Scientist: What does the starting complex look like? The binder is an antibody Fv, and the target is a pentapeptide repeat-containing protein from Staphylococcus, possibly one domain of it.

Target: MKIQQPKISANLELKKLEEIFQDEDDIVEVAKIENANLSNKVLQRFVVYGSYIKDCDFSNSDLGRADFTDVIFENCDFSNAKMDHGSIHRVTFKNCRMTGTLFNYMRFGNIIFDEVKADFISVVDSK

Starting design: VH: EVQLVESGGGLVKPGGSLKLSCTASGFTFSKAHMSWVRQTPEKRLEWVAFINNKGNEKYYPDTVKGRFTISRDNAENTLYLQMSSLKSEDTAIYYCARRQRGALAYWGLGTTLTVSS VL: DIQMTQSPSSLSASLGGRVTITCKASQDVGFRVAWYQHKPGKGPRLLIHYADELQPGIPSRFSGSGSGRDYSFSISNLEPEDVATYYCLQLSLYKSFGAGTKLELK

A model of the two together, with the target as the first chain:
Amino acid sequence: MKIQQPKISANLELKKLEEIFQDEDDIVEVAKIENANLSNKVLQRFVVYGSYIKDCDFSNSDLGRADFTDVIFENCDFSNAKMDHGSIHRVTFKNCRMTGTLFNYMRFGNIIFDEVKADFISVVDSK
Amino acid sequence: EVQLVESGGGLVKPGGSLKLSCTASGFTFSKAHMSWVRQTPEKRLEWVAFINNKGNEKYYPDTVKGRFTISRDNAENTLYLQMSSLKSEDTAIYYCARRQRGALAYWGLGTTLTVSS
Amino acid sequence: DIQMTQSPSSLSASLGGRVTITCKASQDVGFRVAWYQHKPGKGPRLLIHYADELQPGIPSRFSGSGSGRDYSFSISNLEPEDVATYYCLQLSLYKSFGAGTKLELK
């Protein structure tokens, strides 16, 4: 069985999270996001689809019921982030810090960890 | 109270054009992402257009791409669907819908387009 | 593009009974599925969001479950007002509905 890669469009618009969060929907989709600081934020049901997320800080955040599908996270900090009851499908974490990240009651599929810095089990494949 | 009121439906010959309108009230229209969805005579629901709150991102399924154009006027709280090169398969009830957290949470009552010789 | 295969196409069930409708996605959609009730002369009504979240004002006899590719929607203790057509919807930017399930009481 092969690990499926994130399905991301070749043409992504660079967007700012603060502008997205002013929208009614708060969904990151078909976007490139860079240099966002979301440390210590409560981001219940944070949704990211088909996107490339680089150099973002999610440390100590509450990402309960997050839905990440077809995402590449590069150089992101998830230290002590809580991701309980979430869903992660076809996601790559590249050069990310994940020390103390909590993954309780998750649904996982097709996750790749590349150069992850943390005391964290690096292989989860439930399919 | 969220209200979405569609208008502009009617009878059009194949190859013709028609523009639908949807007037919105009870929410901040300029912050909302909007869609058009149609119900065919066979009772199938088909999404046909999406526009973001700013009006600068628009998406269509292949079945209508190139023939339908969604647009909005945030000053008038109005959503539009310009339809051209109409086919008999475009016969449907057309609904205006407001997206909320990814779902189509609020819908109008629809306006009927009939494309017939 | 994501296809939603909904079954059955129609149902007949007794008052007070229970029915289950399923949708299968052509690819993994996480839990991004919603369920709608549609009656003639009205716009569709959102019942369930994110596979299992009951919308405000919707009776608890409606329920949903599932993740990935496989989703179920159930109505227990069927009432006359439940006569309608029900649709699943996957919630990506390029939205697609199931073909619908017409529910009748007998």

Colleague: The structures and outcomes here all come from computation and have not been confirmed by measurement. Numbering runs sequentially along each chain, without an antibody scheme.

The heavy chain meets an acidic target loop. In CDR-H3, R98 forms a salt bridge with target E24, R99 bridges to target D25 and E29, and the backbones of R101 and G102 hydrogen-bond to D25. Light-chain R32 lies across target strands at Y49, D67 and T69, while light-chain D52 and E53 pair with target R65 and R45.

Scientist: What happens with heavy-chain N53->L and R98->W?

Colleague: Predicted binding is about unchanged. Leucine replaces a hydrogen bond to target D23 with packing, and tryptophan gives up the salt bridge to target E24, only grazing it. Neither polar contact seems essential. The starting design remains the current lead.

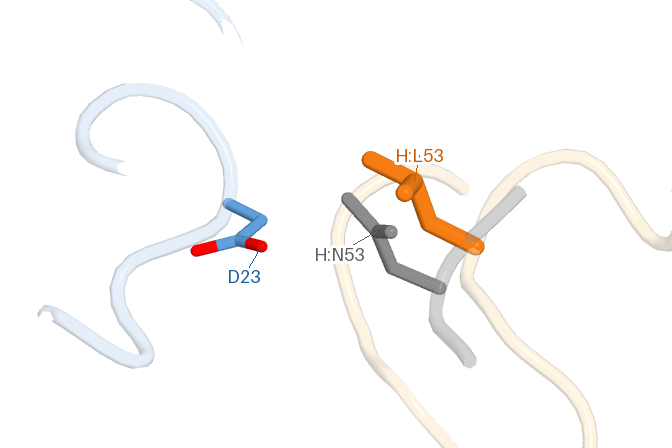
Heavy-chain N53->L beside target D23, with the old side chain gray, the new one orange and the target blue. Only one of the repeated predictions is pictured each time, with dashes for its possible hydrogen bonds; some don't hold up in repeat predictions, and the text doesn't count them.

Scientist: And heavy-chain R99->Y with R101->K?

Colleague: That pair is predicted to bind worse. Tyrosine cannot replace the salt bridges to target D25 and E29, and position 101 loses its backbone bond to D25. Light-chain R32 also loses its bridge to target D67. Removing positive charge from this acidic patch is a plausible cause.

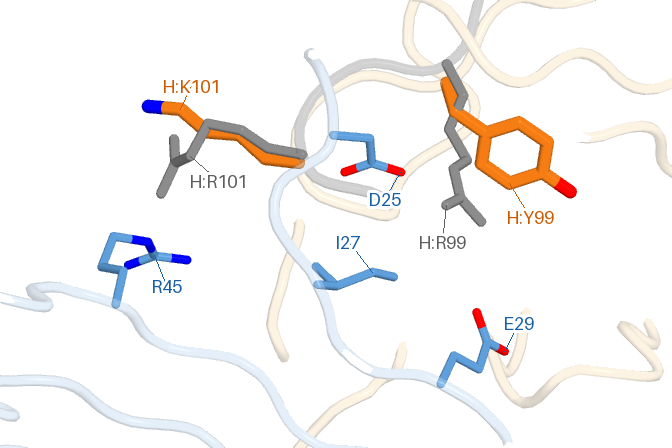
Heavy-chain R99->Y and R101->K with target D25, I27, E29 and R45.

Scientist: How do heavy-chain H33->T and Q100->N fare?

Colleague: They score about level with the current lead and are not kept. The smaller threonine loses histidine's packing against target D25, while position 100 only skims target E24 and D25 with either amide. Light-chain Y50 gains a backbone hydrogen bond to target R65, perhaps compensating.

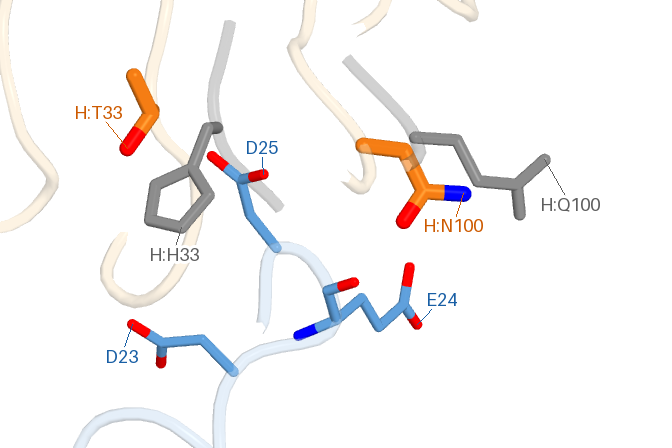
Heavy-chain H33->T and Q100->N with target D23, E24 and D25.

Scientist: What about heavy-chain E57->S with light-chain F31->Y?

Colleague: There is no clear predicted gain or loss, so the current lead stays. Serine drops a salt bridge to target K15 but also removes a negative charge near target E13. Tyrosine keeps the packing on target S87, adds target R65, and hydrogen-bonds with target D67 and H85. Extra contacts need not add up to an advantage.

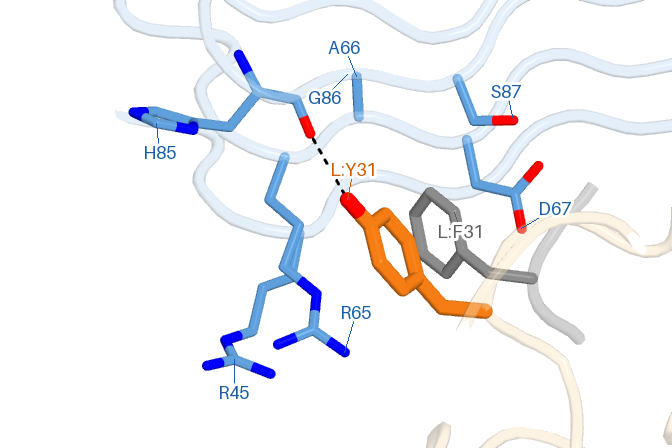
Light-chain F31->Y with target R65, D67, H85 and S87.

Scientist: Suppose the edits are light-chain F31->W and L93->I?

Colleague: The design is predicted to bind about as well as before, and neither edit carries forward. The larger ring spreads from target S87 onto R65, H85 and G86. Isoleucine rests against target E29, which leucine hardly reaches. The contacts don't explain why this added packing brings no benefit.

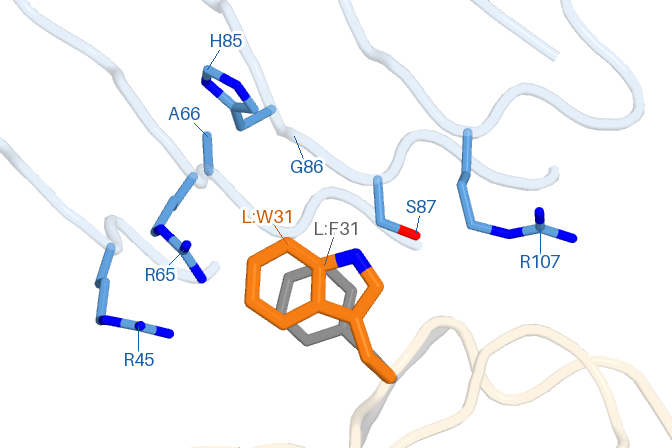
Light-chain F31->W with target R65, H85, G86 and S87.

Scientist: What comes of heavy-chain N53->Y and light-chain F31->N?

Colleague: A predicted loss. Tyrosine trades the hydrogen bond to target D23 for packing on Q22 and D23, while asparagine gives up the ring's packing on target S87. Heavy-chain H33 gains contact with D23, but heavy-chain G102 and light-chain D52 and S67 lose their polar links to target D25, R65 and R107. Since tyrosine and tryptophan are tolerated at light-chain 31, losing the ring may be the problem, though the trial doesn't isolate it.

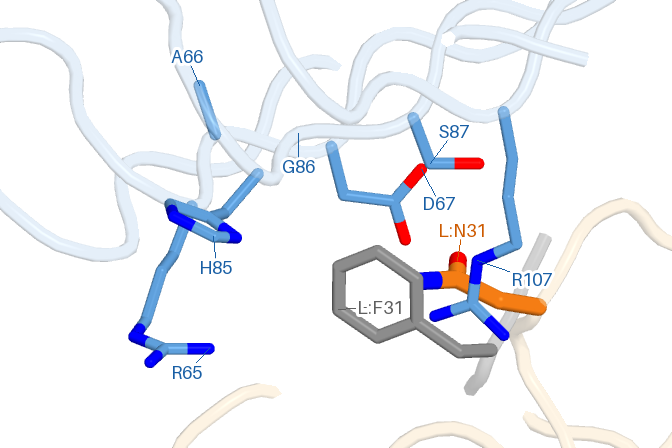
Light-chain F31->N with target R65, S87 and R107.

Scientist: And heavy-chain R101->E together with light-chain E53->H?

Colleague: These are predicted to destabilize the complex severely. Beforehand, R101 bonds through its backbone to target D25, and E53 pairs with target R45. Afterwards the antibody cannot be placed reliably, so new contacts are unknown. An acid facing the acidic loop and the removal of R45's charge partner could both contribute.

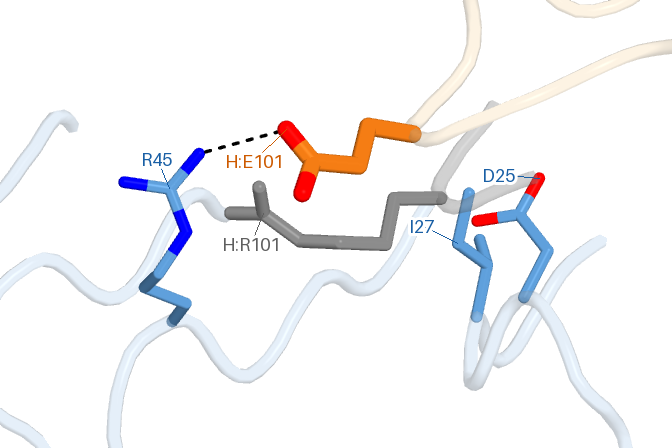
Heavy-chain R101->E with target D25, I27 and R45.

Scientist: How about heavy-chain R99->W and light-chain F31->Q?

Colleague: That design scores far below the current lead, again with no trustworthy binding geometry. It removes both the arginine that bridges target D25 and E29 and the ring against target S87. This fits a need for charge at one site and an aromatic at the other, without showing which matters more.

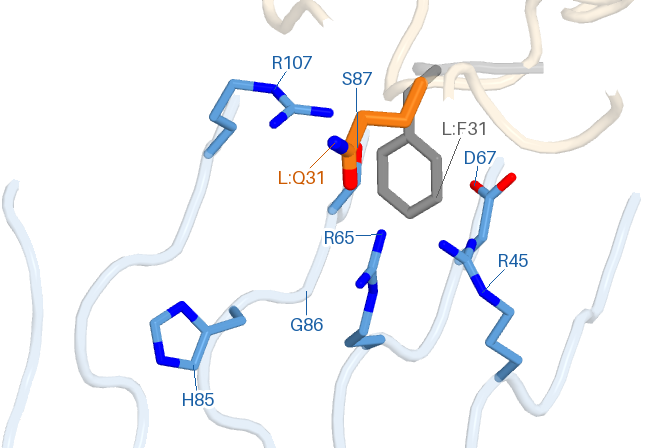
Light-chain F31->Q with target R65, H85, G86 and S87.

Scientist: What does heavy-chain R99->Q do alongside R101->K?

Colleague: The combination is predicted to impair binding. Glutamine hydrogen-bonds to target D25 but cannot form arginine's salt bridges. Lysine keeps the backbone bond to D25 and adds a bridge to target D26. Elsewhere, light-chain F31 reaches target R107 and light-chain D52 loses its bridge to target R65. With lysine apparently accommodated, the missing charge at 99 is the likelier cause.

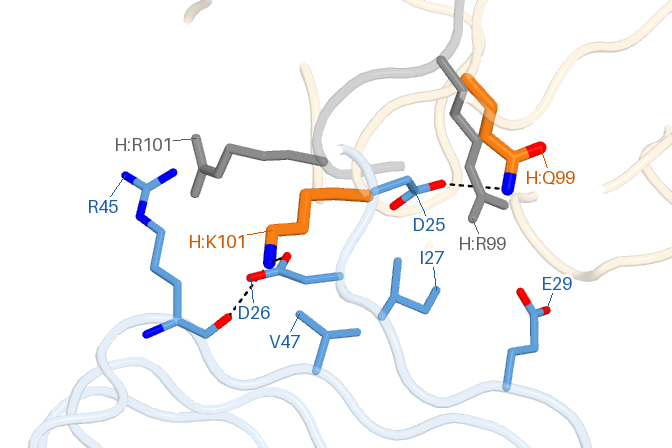
Heavy-chain R99->Q and R101->K with target D25, D26 and E29.

Scientist: And heavy-chain R98->Y with light-chain L93->F?

Colleague: It is predicted to bind worse, leaving the starting design in place. The salt bridge to target E24 becomes a hydrogen bond, the new phenylalanine presses against target E29, and light-chain F31 gains packing on target R65. Because tryptophan at heavy-chain 98 is tolerated, charge loss alone seems insufficient. A bulky nonpolar ring beside E29 may be unfavorable.

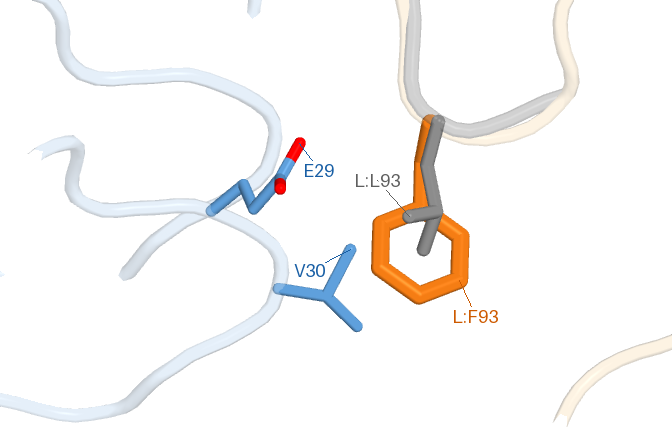
Light-chain L93->F with target E29 and V30.

Scientist: What follows from heavy-chain Q100->I and light-chain S92->D?

Colleague: A predicted gain, and this becomes the current lead. Isoleucine, like glutamine, only brushes target E24 and D25. Aspartate settles against target Y49, where serine has no consistent contact. Heavy-chain R101 gains a salt bridge to target D26 and a hydrogen bond to the target R45 backbone, and light-chain F31 packs against target R65. The benefit may come from repositioning neighbors, but neither edit can take sole credit.

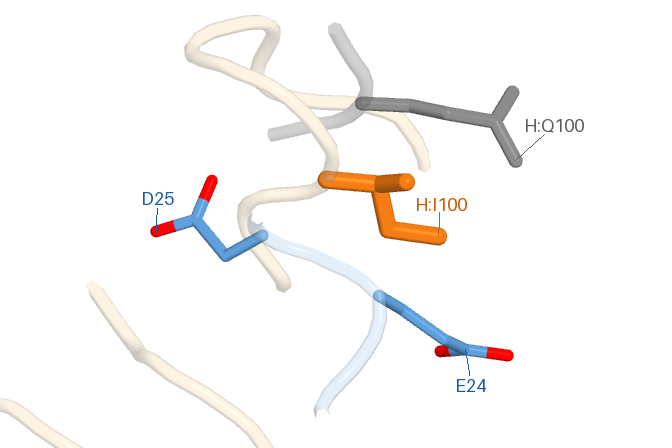
Heavy-chain Q100->I with target E24 and D25.

Scientist: From there, what about heavy-chain E57->W and light-chain D28->E?

Colleague: They are predicted to improve binding, and both carry forward. Tryptophan gives up the bridge to target K15 for packing on target L12 and E13, removing a like-charge pairing. Glutamate stays against target H89 but loses the backbone bond to target R90 and bridge to target R107 that aspartate has by now. Heavy-chain H33 and light-chain L93 gain packing, while heavy-chain N53 and R101 lose hydrogen bonds. These mixed changes don't clearly explain the gain.

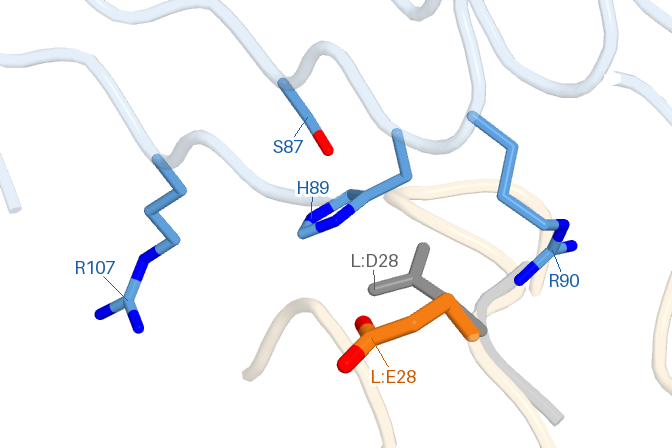
Light-chain D28->E with target H89, R90 and R107.

Scientist: What happens with heavy-chain W57->E and light-chain E53->D?

Colleague: This pair is predicted to stabilize the complex and becomes the current lead. The restored glutamate bridges to target K15 again, despite nearby E13. The shorter aspartate forms a salt bridge with target R45, which E53 scarcely contacts in the preceding design. Heavy-chain R101 gains contacts with target I27 and R45, and light-chain Y50 with the target D67 backbone, while light-chain L93 loses its packing on target V30. Better charge pairing may be responsible.

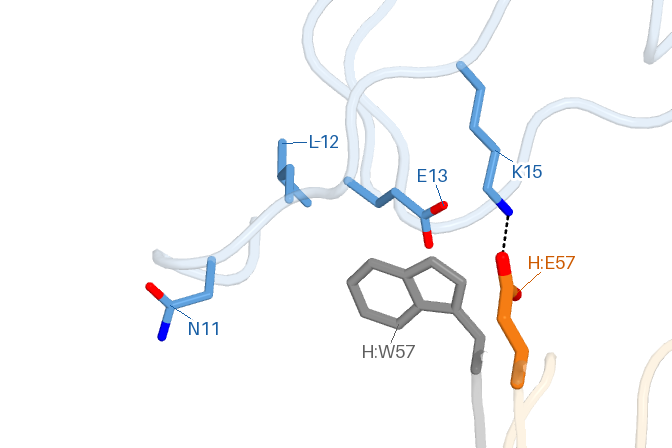
Heavy-chain W57->E with target L12, E13 and K15.

Scientist: And light-chain D53->E with L93->V?

Colleague: Predicted binding hardly moves, so the current lead stands. Either acid bridges to target R45, and valine keeps leucine's backbone hydrogen bond to target Y49. Heavy-chain H33 loses its contacts with target D23, and light-chain Y50 its bond to target D67, at little apparent cost. That cautions against crediting the preceding gain to aspartate alone.

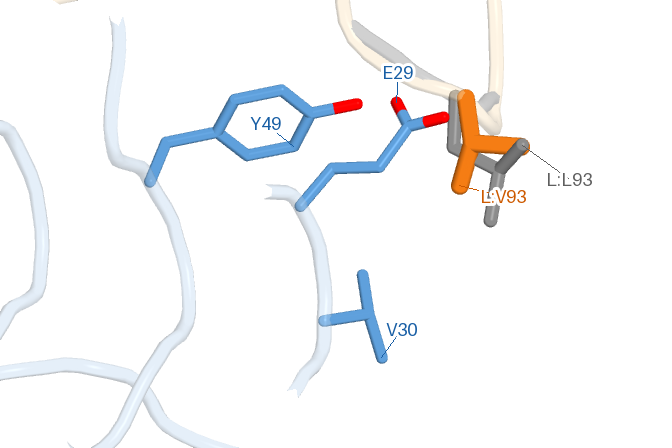
Light-chain L93->V with target E29, V30 and Y49.

Scientist: Which design comes out best overall?

Colleague: The one carrying heavy-chain Q100->I and light-chain D28->E, E53->D and S92->D. It is predicted to bind far better than the start, with a confidently modelled interface.

Final design: VH: EVQLVESGGGLVKPGGSLKLSCTASGFTFSKAHMSWVRQTPEKRLEWVAFINNKGNEKYYPDTVKGRFTISRDNAENTLYLQMSSLKSEDTAIYYCARRIRGALAYWGLGTTLTVSS VL: DIQMTQSPSSLSASLGGRVTITCKASQEVGFRVAWYQHKPGKGPRLLIHYADDLQPGIPSRFSGSGSGRDYSFSISNLEPEDVATYYCLQLDLYKSFGAGTKLELK

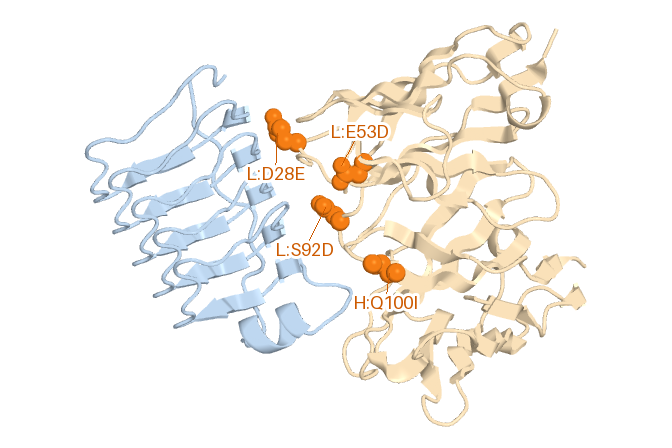
The whole final complex, with the target pale blue, the binder pale orange and side chains that differ from the start as orange spheres.

Scientist: So what does this target want from a binder?

Colleague: The predictions favor positive charge against its acidic patch: arginine at heavy-chain 99 for target D25 and E29, and a basic residue at heavy-chain 101 for target D26, with backbone bonds to D25. On the light chain, they favor an aromatic at 31 against target S87, R32 and Y50 around target V47 and D67, and acids at 28, 52 and 53 facing target R90, R65 and R45. Either acid appears to serve at 53. Heavy-chain I100 and light-chain D92 are favored as a pair, while heavy-chain 57 seems permissive.

They argue against neutral residues at heavy-chain 99, small polar ones at light-chain 31, an acid at heavy-chain 101 combined with losing the acid at light-chain 53, and possibly a ring at light-chain 93. Every trial pairs its edits, so each single-position preference remains an inference.